Minibinder mutations at the surface of a Vibrio nucleotidyl transferase domain

The target is a polymerase nucleotidyl transferase domain-containing protein from Vibrio, and the sequence used may represent a single domain of it.

Target sequence: MNMIELREKDLLAITELAQKHLVKGTELWAYGSRVKGTALDTSDLDLVMFTPEGEVNDLPEFLSALQHSNIPIFVQIFDWNYLPQAFKDNFQLKNERLLVV

The starting design is a 76-residue minibinder: MKYEIIIPIGNEELELPQKEVDRIVKRLDGGEPSTYLFKYKGKPYYILFVIENDEPAIYISKEQKEIKEVIFRPKQ

The two are predicted to dock like this:
């Protein structure tokens, strides 16, 4: 059962871009309204990125690719390693893995 | 209330488009983080906006700091 409120075609598009731009083993996890059951069609998709130990991702490049795509919702990506503790605590309350590269 | 967000960089000031400022403010009002992506001299940057201890906090993703501050204030 998919617990993330997201259209299948948008998931496929995000997955294709992630496979193209992100290091293999990178995980994207959903957080926010789309996992809490409060999403609107226009709600942002909030993702946390976990980069494998010892690897580096070019997050701005990936964000630019998402913003230049035909995906109709705003996708935000947050790098776990640079998030404040208060964010991490809130994220851990409710989240769902969207994909693994 | 309308806000403005201005990024002094080099000898210029990058003013965020009002739609982006409004999006960031709306998310911060709800306690949610937001990002802003831009390019300067061919290099991409993004800025993280969060609420910490009931106040806005701003983080920059790059170690090299052409950006000394981010100005976040109400419009007159």
């Amino acid at each position: 059962m998919n617990m993330i409120e997201l259209r299948e075609k948008d998931l496929l598009a995000i997955t294709e871009l992630a496979q193209k731009h992100l290091v293999k083993g990178t995980e994207l996890w959903a957080y926010g309204s789309r996992v809490k059951g409060t999403a609107l069609d226009t709600s942002d998709l909030d993702l946390v990125m976990f980069t494998p130990e010892g690897e580096v991702n070019d997050l701005p490049e990936f964000l630019s690719a998402l913003q230049h795509s035909n995906i109709p919702i705003f996708v935000q990506i947050f790098d776990w390693n640079y998030l404040p503790q208060a964010f991490k605590d809130n994220f851990q309350l409710k989240n769902e893995r969207l994909l693994v590269v | 209330m309308k806000y403005e967000i201005i990024i002094p960089i080099g000898n210029e000031e990058l003013e965020l488009p009002q739609k982006e400022v409004d999006r960031i403010v709306k998310r911060l009002d709800g306690g949610e983080p937001s990002t802003y992506l831009f390019k300067y001299k061919g290099k991409p940057y993004y800025i993280l906006f969060v609420i910490e201890n009931d106040e806005p906090a701003i983080y920059i993703s790059k170690e090299q700091k052409e950006i000394k501050e981010v100005i976040f204030r109400p419009k007159q």

The target's site centers on a strand running from V75 to F78. It is flanked by a helix bearing L59, P60, L63, S64 and Q67, a stretch containing Y82, L83, P84 and F87, and the acidic pair D44 and D46. At the start, binder S34 and T35 hydrogen-bond to target Q76, and binder R27 forms salt bridges with the acidic pair. Binder L37, P44 and Y46 rest on the helix, while binder P33 and L48 cover target F78.

All structures and outcomes described here are computed, and none comes from an experiment. Each trial mutates the binder and is compared with the best design so far, called the incumbent.

Trial 1 combines P to F at position 8 with T to Q at position 35. In this variant, the binder's predicted hold on the target is much stronger. Position 8, in the first strand, has no steady target contact as either residue. In the third strand, Q35 keeps the threonine's backbone hydrogen bond to target Q76 and its packing on F78, but trades the other bond to Q76 for one to the backbone of I77. Binder Y46 also leaves target L59 and P60 for D79, and binder Y59 gains contact with L83. Glutamine's longer reach may suit the target strand, although F8 could contribute through the binder's fold and neither mutation is isolated. Both are carried forward.

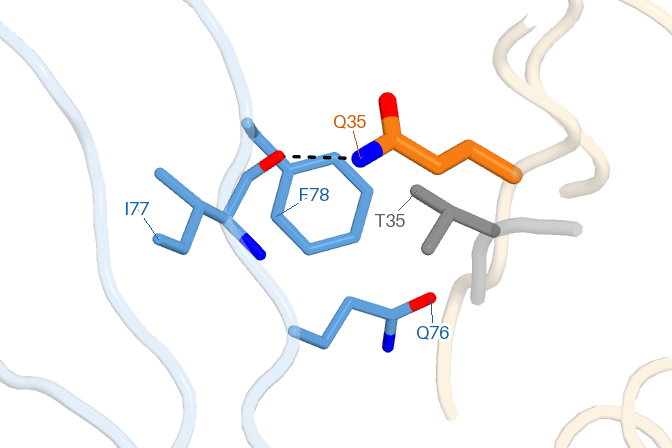
T to Q at position 35 beside target Q76, I77 and F78, with the old side chain in gray, the new one in orange and target residues in blue. Throughout, dashed lines are the polar contacts of just the one model drawn; the text follows the consensus of the predictions, so the two can differ.

Trial 2 changes Y to D at position 46, in the fourth strand. Under this mutation, the interface is expected to become much weaker. The tyrosine lies against target D79 and Y82, whereas the aspartate variant cannot be placed on the target with confidence. Losing the ring and introducing a negative charge near D79 may both be costly in this arrangement. The incumbent stands.

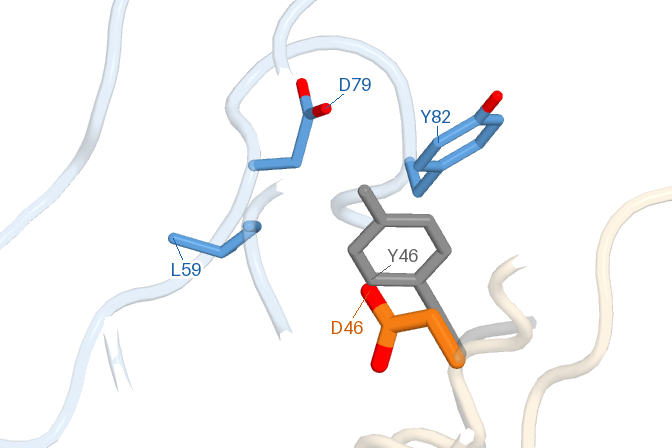
Y to D at position 46, with target L59, D79 and Y82.

Trial 3 changes L to I at position 37, in the third strand. For this mutation, predicted binding is higher. Leucine touches target L59, P60 and L63, and isoleucine retains only L59 and P60. Binder Q35 also loses its backbone hydrogen bond to target Q76. Isoleucine's branching close to the backbone generally suits strands, but the contacts themselves do not explain the gain. I37 joins the incumbent.

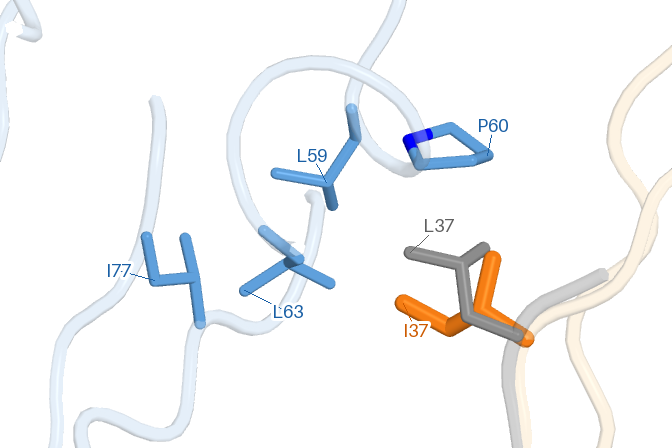
L to I at position 37, with target L59, P60, L63 and I77.

Trial 4 repeats Y to D at position 46, now alongside I37. Applied to the incumbent, it strongly disfavors binding in the model. The binder shifts, and position 46 leaves target D79 and Y82 for P60 and L63. Binder I37 slides from target L59 and P60 to L63 and Q67, and binder K39 loses a salt bridge to target D58. The new contacts apparently do not compensate for those given up, and Y46 stays.

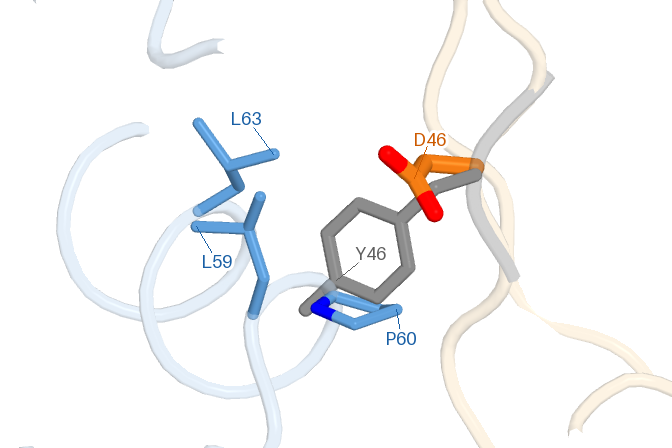
Y to D at position 46, with target L59, P60 and L63 and the old binder laid onto the new pose.

Trial 5 changes Q to H at position 35, P to A at position 44 and E to D at position 63. The computed verdict is greatly reduced binding. In the incumbent, Q35 bonds to the target's I77 backbone and lies on F78, P44 in the fourth strand meets target P60, and the loop residue E63 touches target Y82. The variant has no reliable placement. Histidine may be too rigid to reproduce glutamine's bond, but the other mutations also remove atoms from the interface, so the cause is unresolved. None is kept.

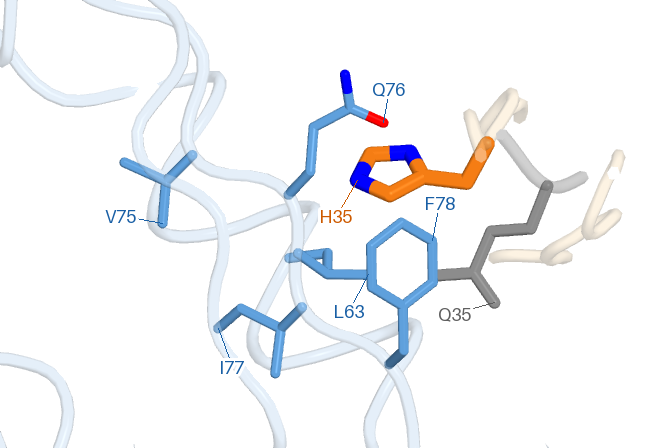
Q to H at position 35, with target L63 and V75 through F78.

Trial 6 changes Y to K at position 59, in the fifth strand. In this variant, the binder's modelled hold is weaker. The tyrosine covers target L83 and P84, while the lysine meets Y82 in a shifted pose. Binder Q35 gains backbone contacts with target V75 and Q76 but leaves F78, and the salt bridge from binder K39 to target D58 disappears. With the rest of this incumbent unchanged, a ring on the nonpolar L83 and P84 surface appears preferable, and Y59 remains.

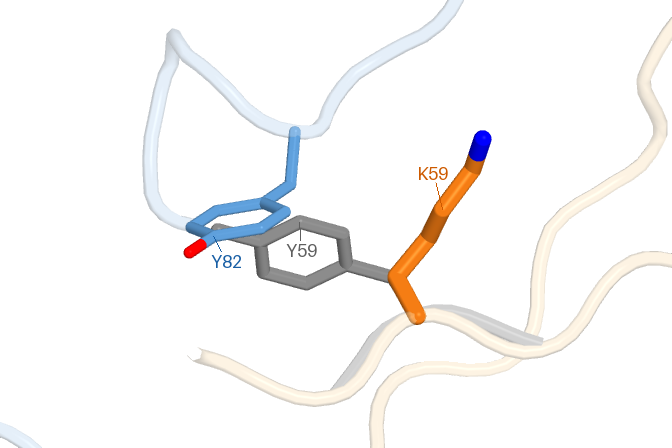
Y to K at position 59, with target Y82 and the old binder laid onto the new pose.

Trial 7 changes Y to G at position 59 and E to R at position 63. Under this pair, the interface is predicted to become much weaker. Glycine offers nothing in place of the ring on target L83 and P84, and R63 touches target V56 instead of Y82. The binder shifts, losing the I37 contacts with target L59 and P60 and the K39 salt bridge. The lost packing, the flexibility of glycine and the charge reversal could each contribute. The pair is discarded.

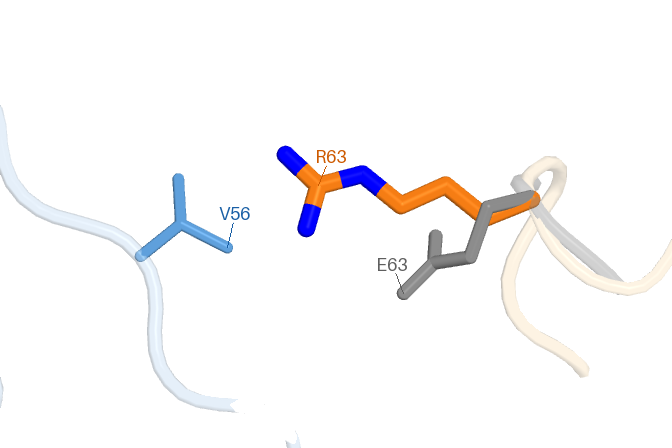
E to R at position 63, with target V56 and the old binder laid onto the new pose.

Trial 8 changes S to A at both positions 34 and 61. For this pair, computed binding is much lower. In the third strand, S34 hydrogen-bonds to target Q76, whereas alanine has no hydroxyl and only grazes Q76 and F78. In the loop, A61 sits more closely on target Y82 than the serine does. The missing hydrogen bond is a plausible cost, but its effect cannot be separated from that of the loop mutation. Both serines stay.

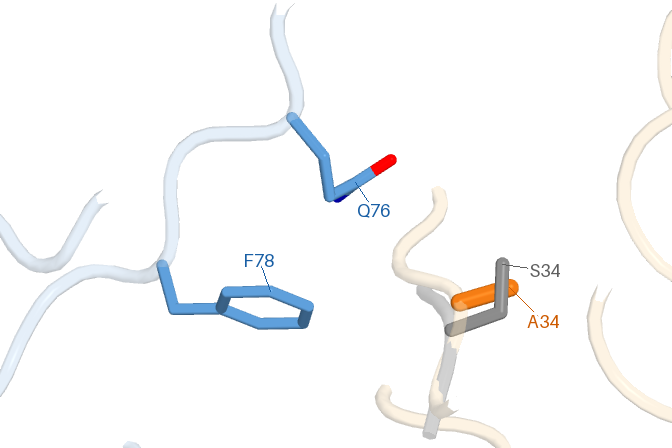
S to A at position 34, with target Q76 and F78.

Trial 9 changes R to I at position 27, S to A at position 34 and P to H at position 44. Applied to the incumbent, the set is predicted to disfavor binding strongly. R27, in the binder's helix, pairs with target D44 and D46, while isoleucine makes no steady contact. A34 again lacks the bond to target Q76, and H44 still touches target P60. Binder R23 also leaves target F74. The lost polar contacts probably matter, though no single mutation can be blamed, and the incumbent is retained.

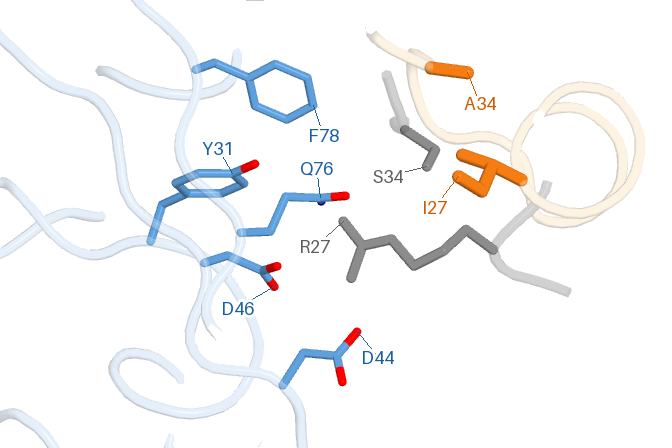
R to I at position 27 and S to A at position 34, with target Y31, D44, D46, Q76 and F78.

Trial 10 changes R to I at position 23, Y to L at position 59 and Q to I at position 64. The predicted verdict is sharply reduced binding. In the incumbent, the helix residue R23 lies on target F74, Y59 on L83 and P84, and the loop residue Q64 on Y82. The variant yields no trustworthy arrangement, so its contacts cannot explain the result. Substituting aliphatic side chains at these positions together brings no benefit, and the set is dropped.

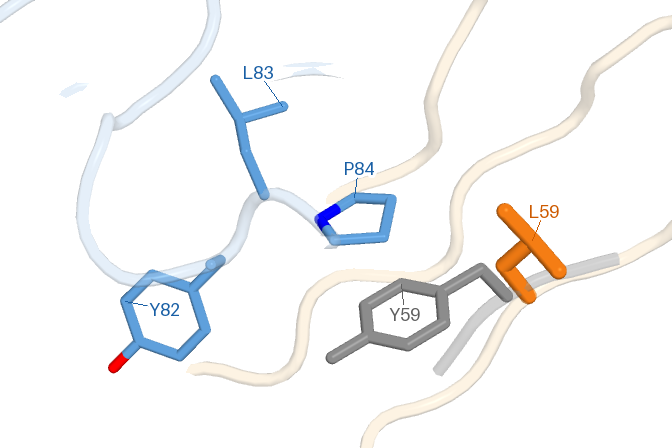
Y to L at position 59, with target Y82, L83 and P84.

Trial 11 changes S to I at position 61. In this variant, the binder's hold is expected to be much weaker. Serine only brushes target Y82, and isoleucine packs against it. However, binder E63 and Q64 both lose that tyrosine, and binder Y46 loses target D79. The nonpolar side chain seems to gain its contact at the expense of its neighbors. S61 stays.

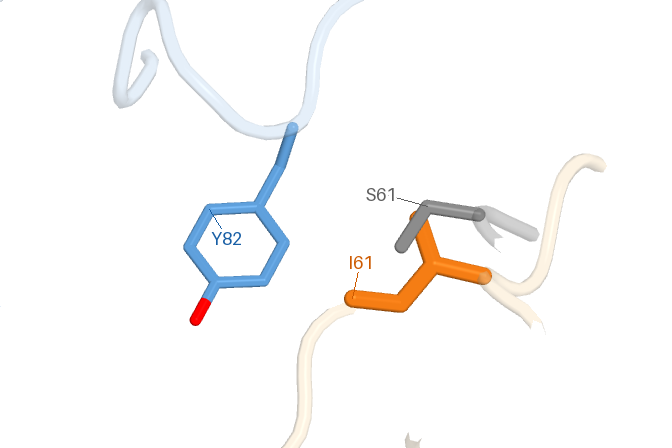
S to I at position 61, with target Y82.

Trial 12 changes S to L at position 61. Under this mutation, the modelled interface also becomes much weaker. Leucine likewise presses on target Y82, and binder E63 again loses contact with it. Bulk may not be the whole explanation, since the small alanine also appears in a poor variant, albeit with a second mutation. The loop may depend on a side chain that is both small and polar. The incumbent is unchanged.

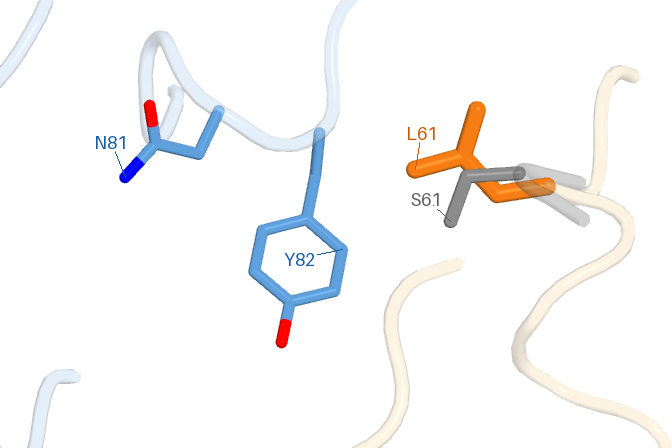
S to L at position 61, with target N81 and Y82.

Trial 13 changes E to K at position 63 and Q to S at position 64. For this pair, predicted binding is far lower. Both original loop residues rest on target Y82, neither replacement makes a steady contact, and binder Y46 loses target D79. Reversing one charge and shortening the adjacent side chain appears to loosen this edge of the interface. Neither mutation is kept.

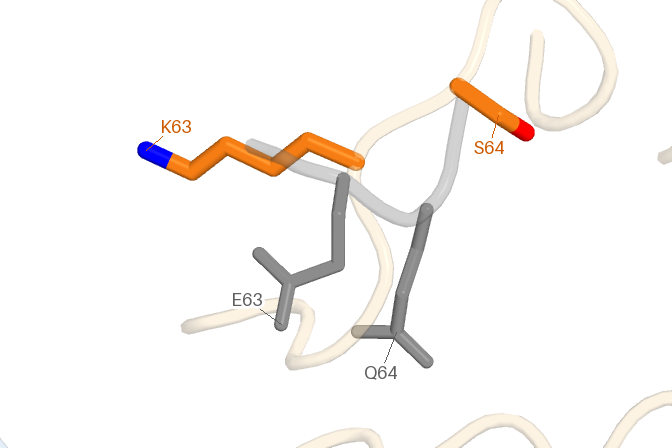
E to K at position 63 and Q to S at position 64, with the old binder laid onto the new pose and no target residue near enough to draw.

Trial 14 changes Q to I at position 35, Y to F at position 46 and L to M at position 48. Applied to the incumbent, these mutations heavily disfavor computed binding. The original residues reach target I77 and F78, D79 and Y82, and F78 and L83, respectively, while the variant's position on the target is uncertain. Isoleucine cannot make glutamine's side-chain hydrogen bond, but the lost hydroxyl at 46 or the more flexible methionine at 48 may also matter. The incumbent stands.

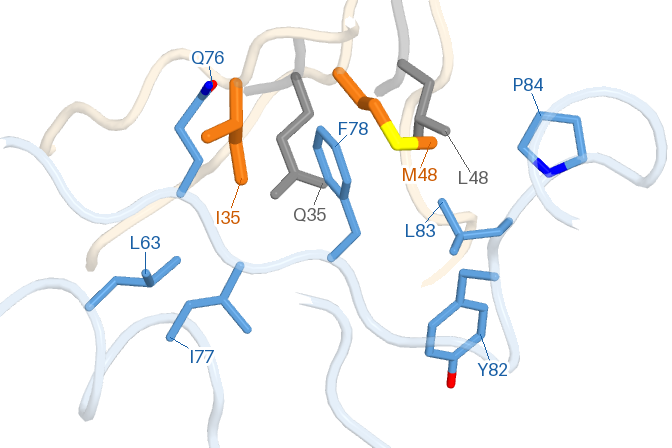
Q to I at position 35 and L to M at position 48, with target L63, Q76 through F78 and Y82 through P84.

Trial 15 changes I to L at position 37, Y to D at position 46 and Y to K at position 59. The modelled verdict is improved binding. The binder shifts, and L37 gives up target L59 to span P60, L63, S64 and Q67. Binder D46 moves from target D79 and Y82 to P60 and L63, and K59 exchanges L83 and P84 for Y82. Binder Q35 regains its backbone bond to target Q76 and adds contact with L63, although the K39 salt bridge is lost.

D46 and K59 each fare worse alone, and L37 is the residue displaced in trial 3. This variant also differs from that of trial 2 only by K59, so the lysine helps when L37 and D46 are present. The residues apparently support the shifted pose jointly, and all three are carried forward.

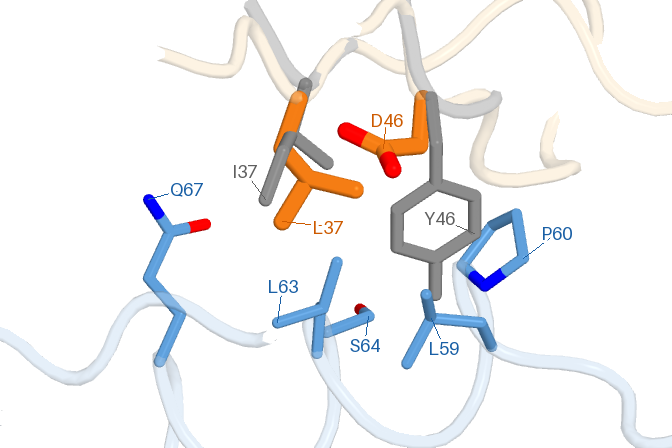
I to L at position 37 and Y to D at position 46, with target L59, P60, L63, S64 and Q67 and the old binder laid onto the new pose.

Trial 16 changes Q to I at position 35 and Y to N at position 45. In this variant, the binder's predicted hold is far weaker. Q35 lies against target L63, Q76 and F78 and bonds to Q76 and the I77 backbone, whereas Y45, in the fourth strand, only skims target P60. No dependable pose emerges for the variant. Losing the glutamine is a likely cause, although replacing Y45 could disturb the binder's own sheet. Neither mutation is adopted.

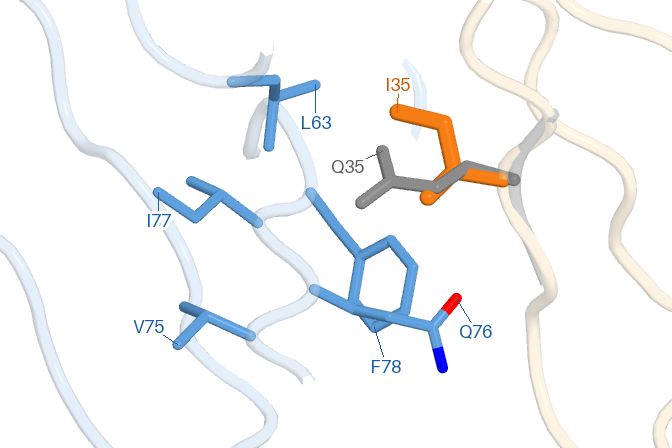
Q to I at position 35, with target L63 and V75 through F78 and the variant laid onto the earlier design's pose.

The best design overall comes from trial 15 and carries F8, Q35, D46 and K59 relative to the start. Its predicted binding is much stronger than that of the starting design, and its interface is modelled with confidence.

Final sequence: MKYEIIIFIGNEELELPQKEVDRIVKRLDGGEPSQYLFKYKGKPYDILFVIENDEPAIKISKEQKEIKEVIFRPKQ

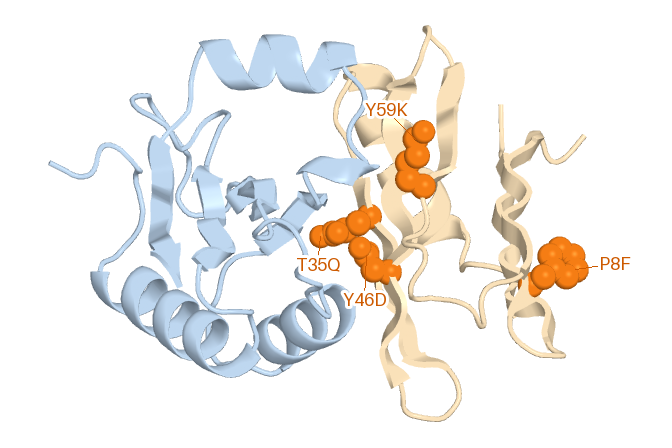
The final complex, with the target in pale blue, the binder in pale orange and the side chains that differ from the start as orange spheres.

The predictions favor a binder that hydrogen-bonds to the target's central strand and packs on both sides of it. Glutamine at binder position 35 supplies bonds to target Q76 and I77, and every variant replacing it fares poorly, though always with other mutations present. Nonpolar binder residues carry much of the packing: L37 and P44 on the helix around target P60, P33 and L48 on F78, and V50 on P84. A positive side chain at binder position 27 complements target D44 and D46.

At binder positions 46 and 59, the predictions favor either both tyrosines or aspartate and lysine together with L37, and they disfavor making only one of those exchanges. Near target Y82, they favor serine at binder position 61 over a bulky nonpolar residue. More tentatively, they favor leaving binder S34, E63 and Q64 in place, since these are altered only in combinations. Above all, they favor side chains chosen to suit one shared pose over an added contact that displaces its neighbors.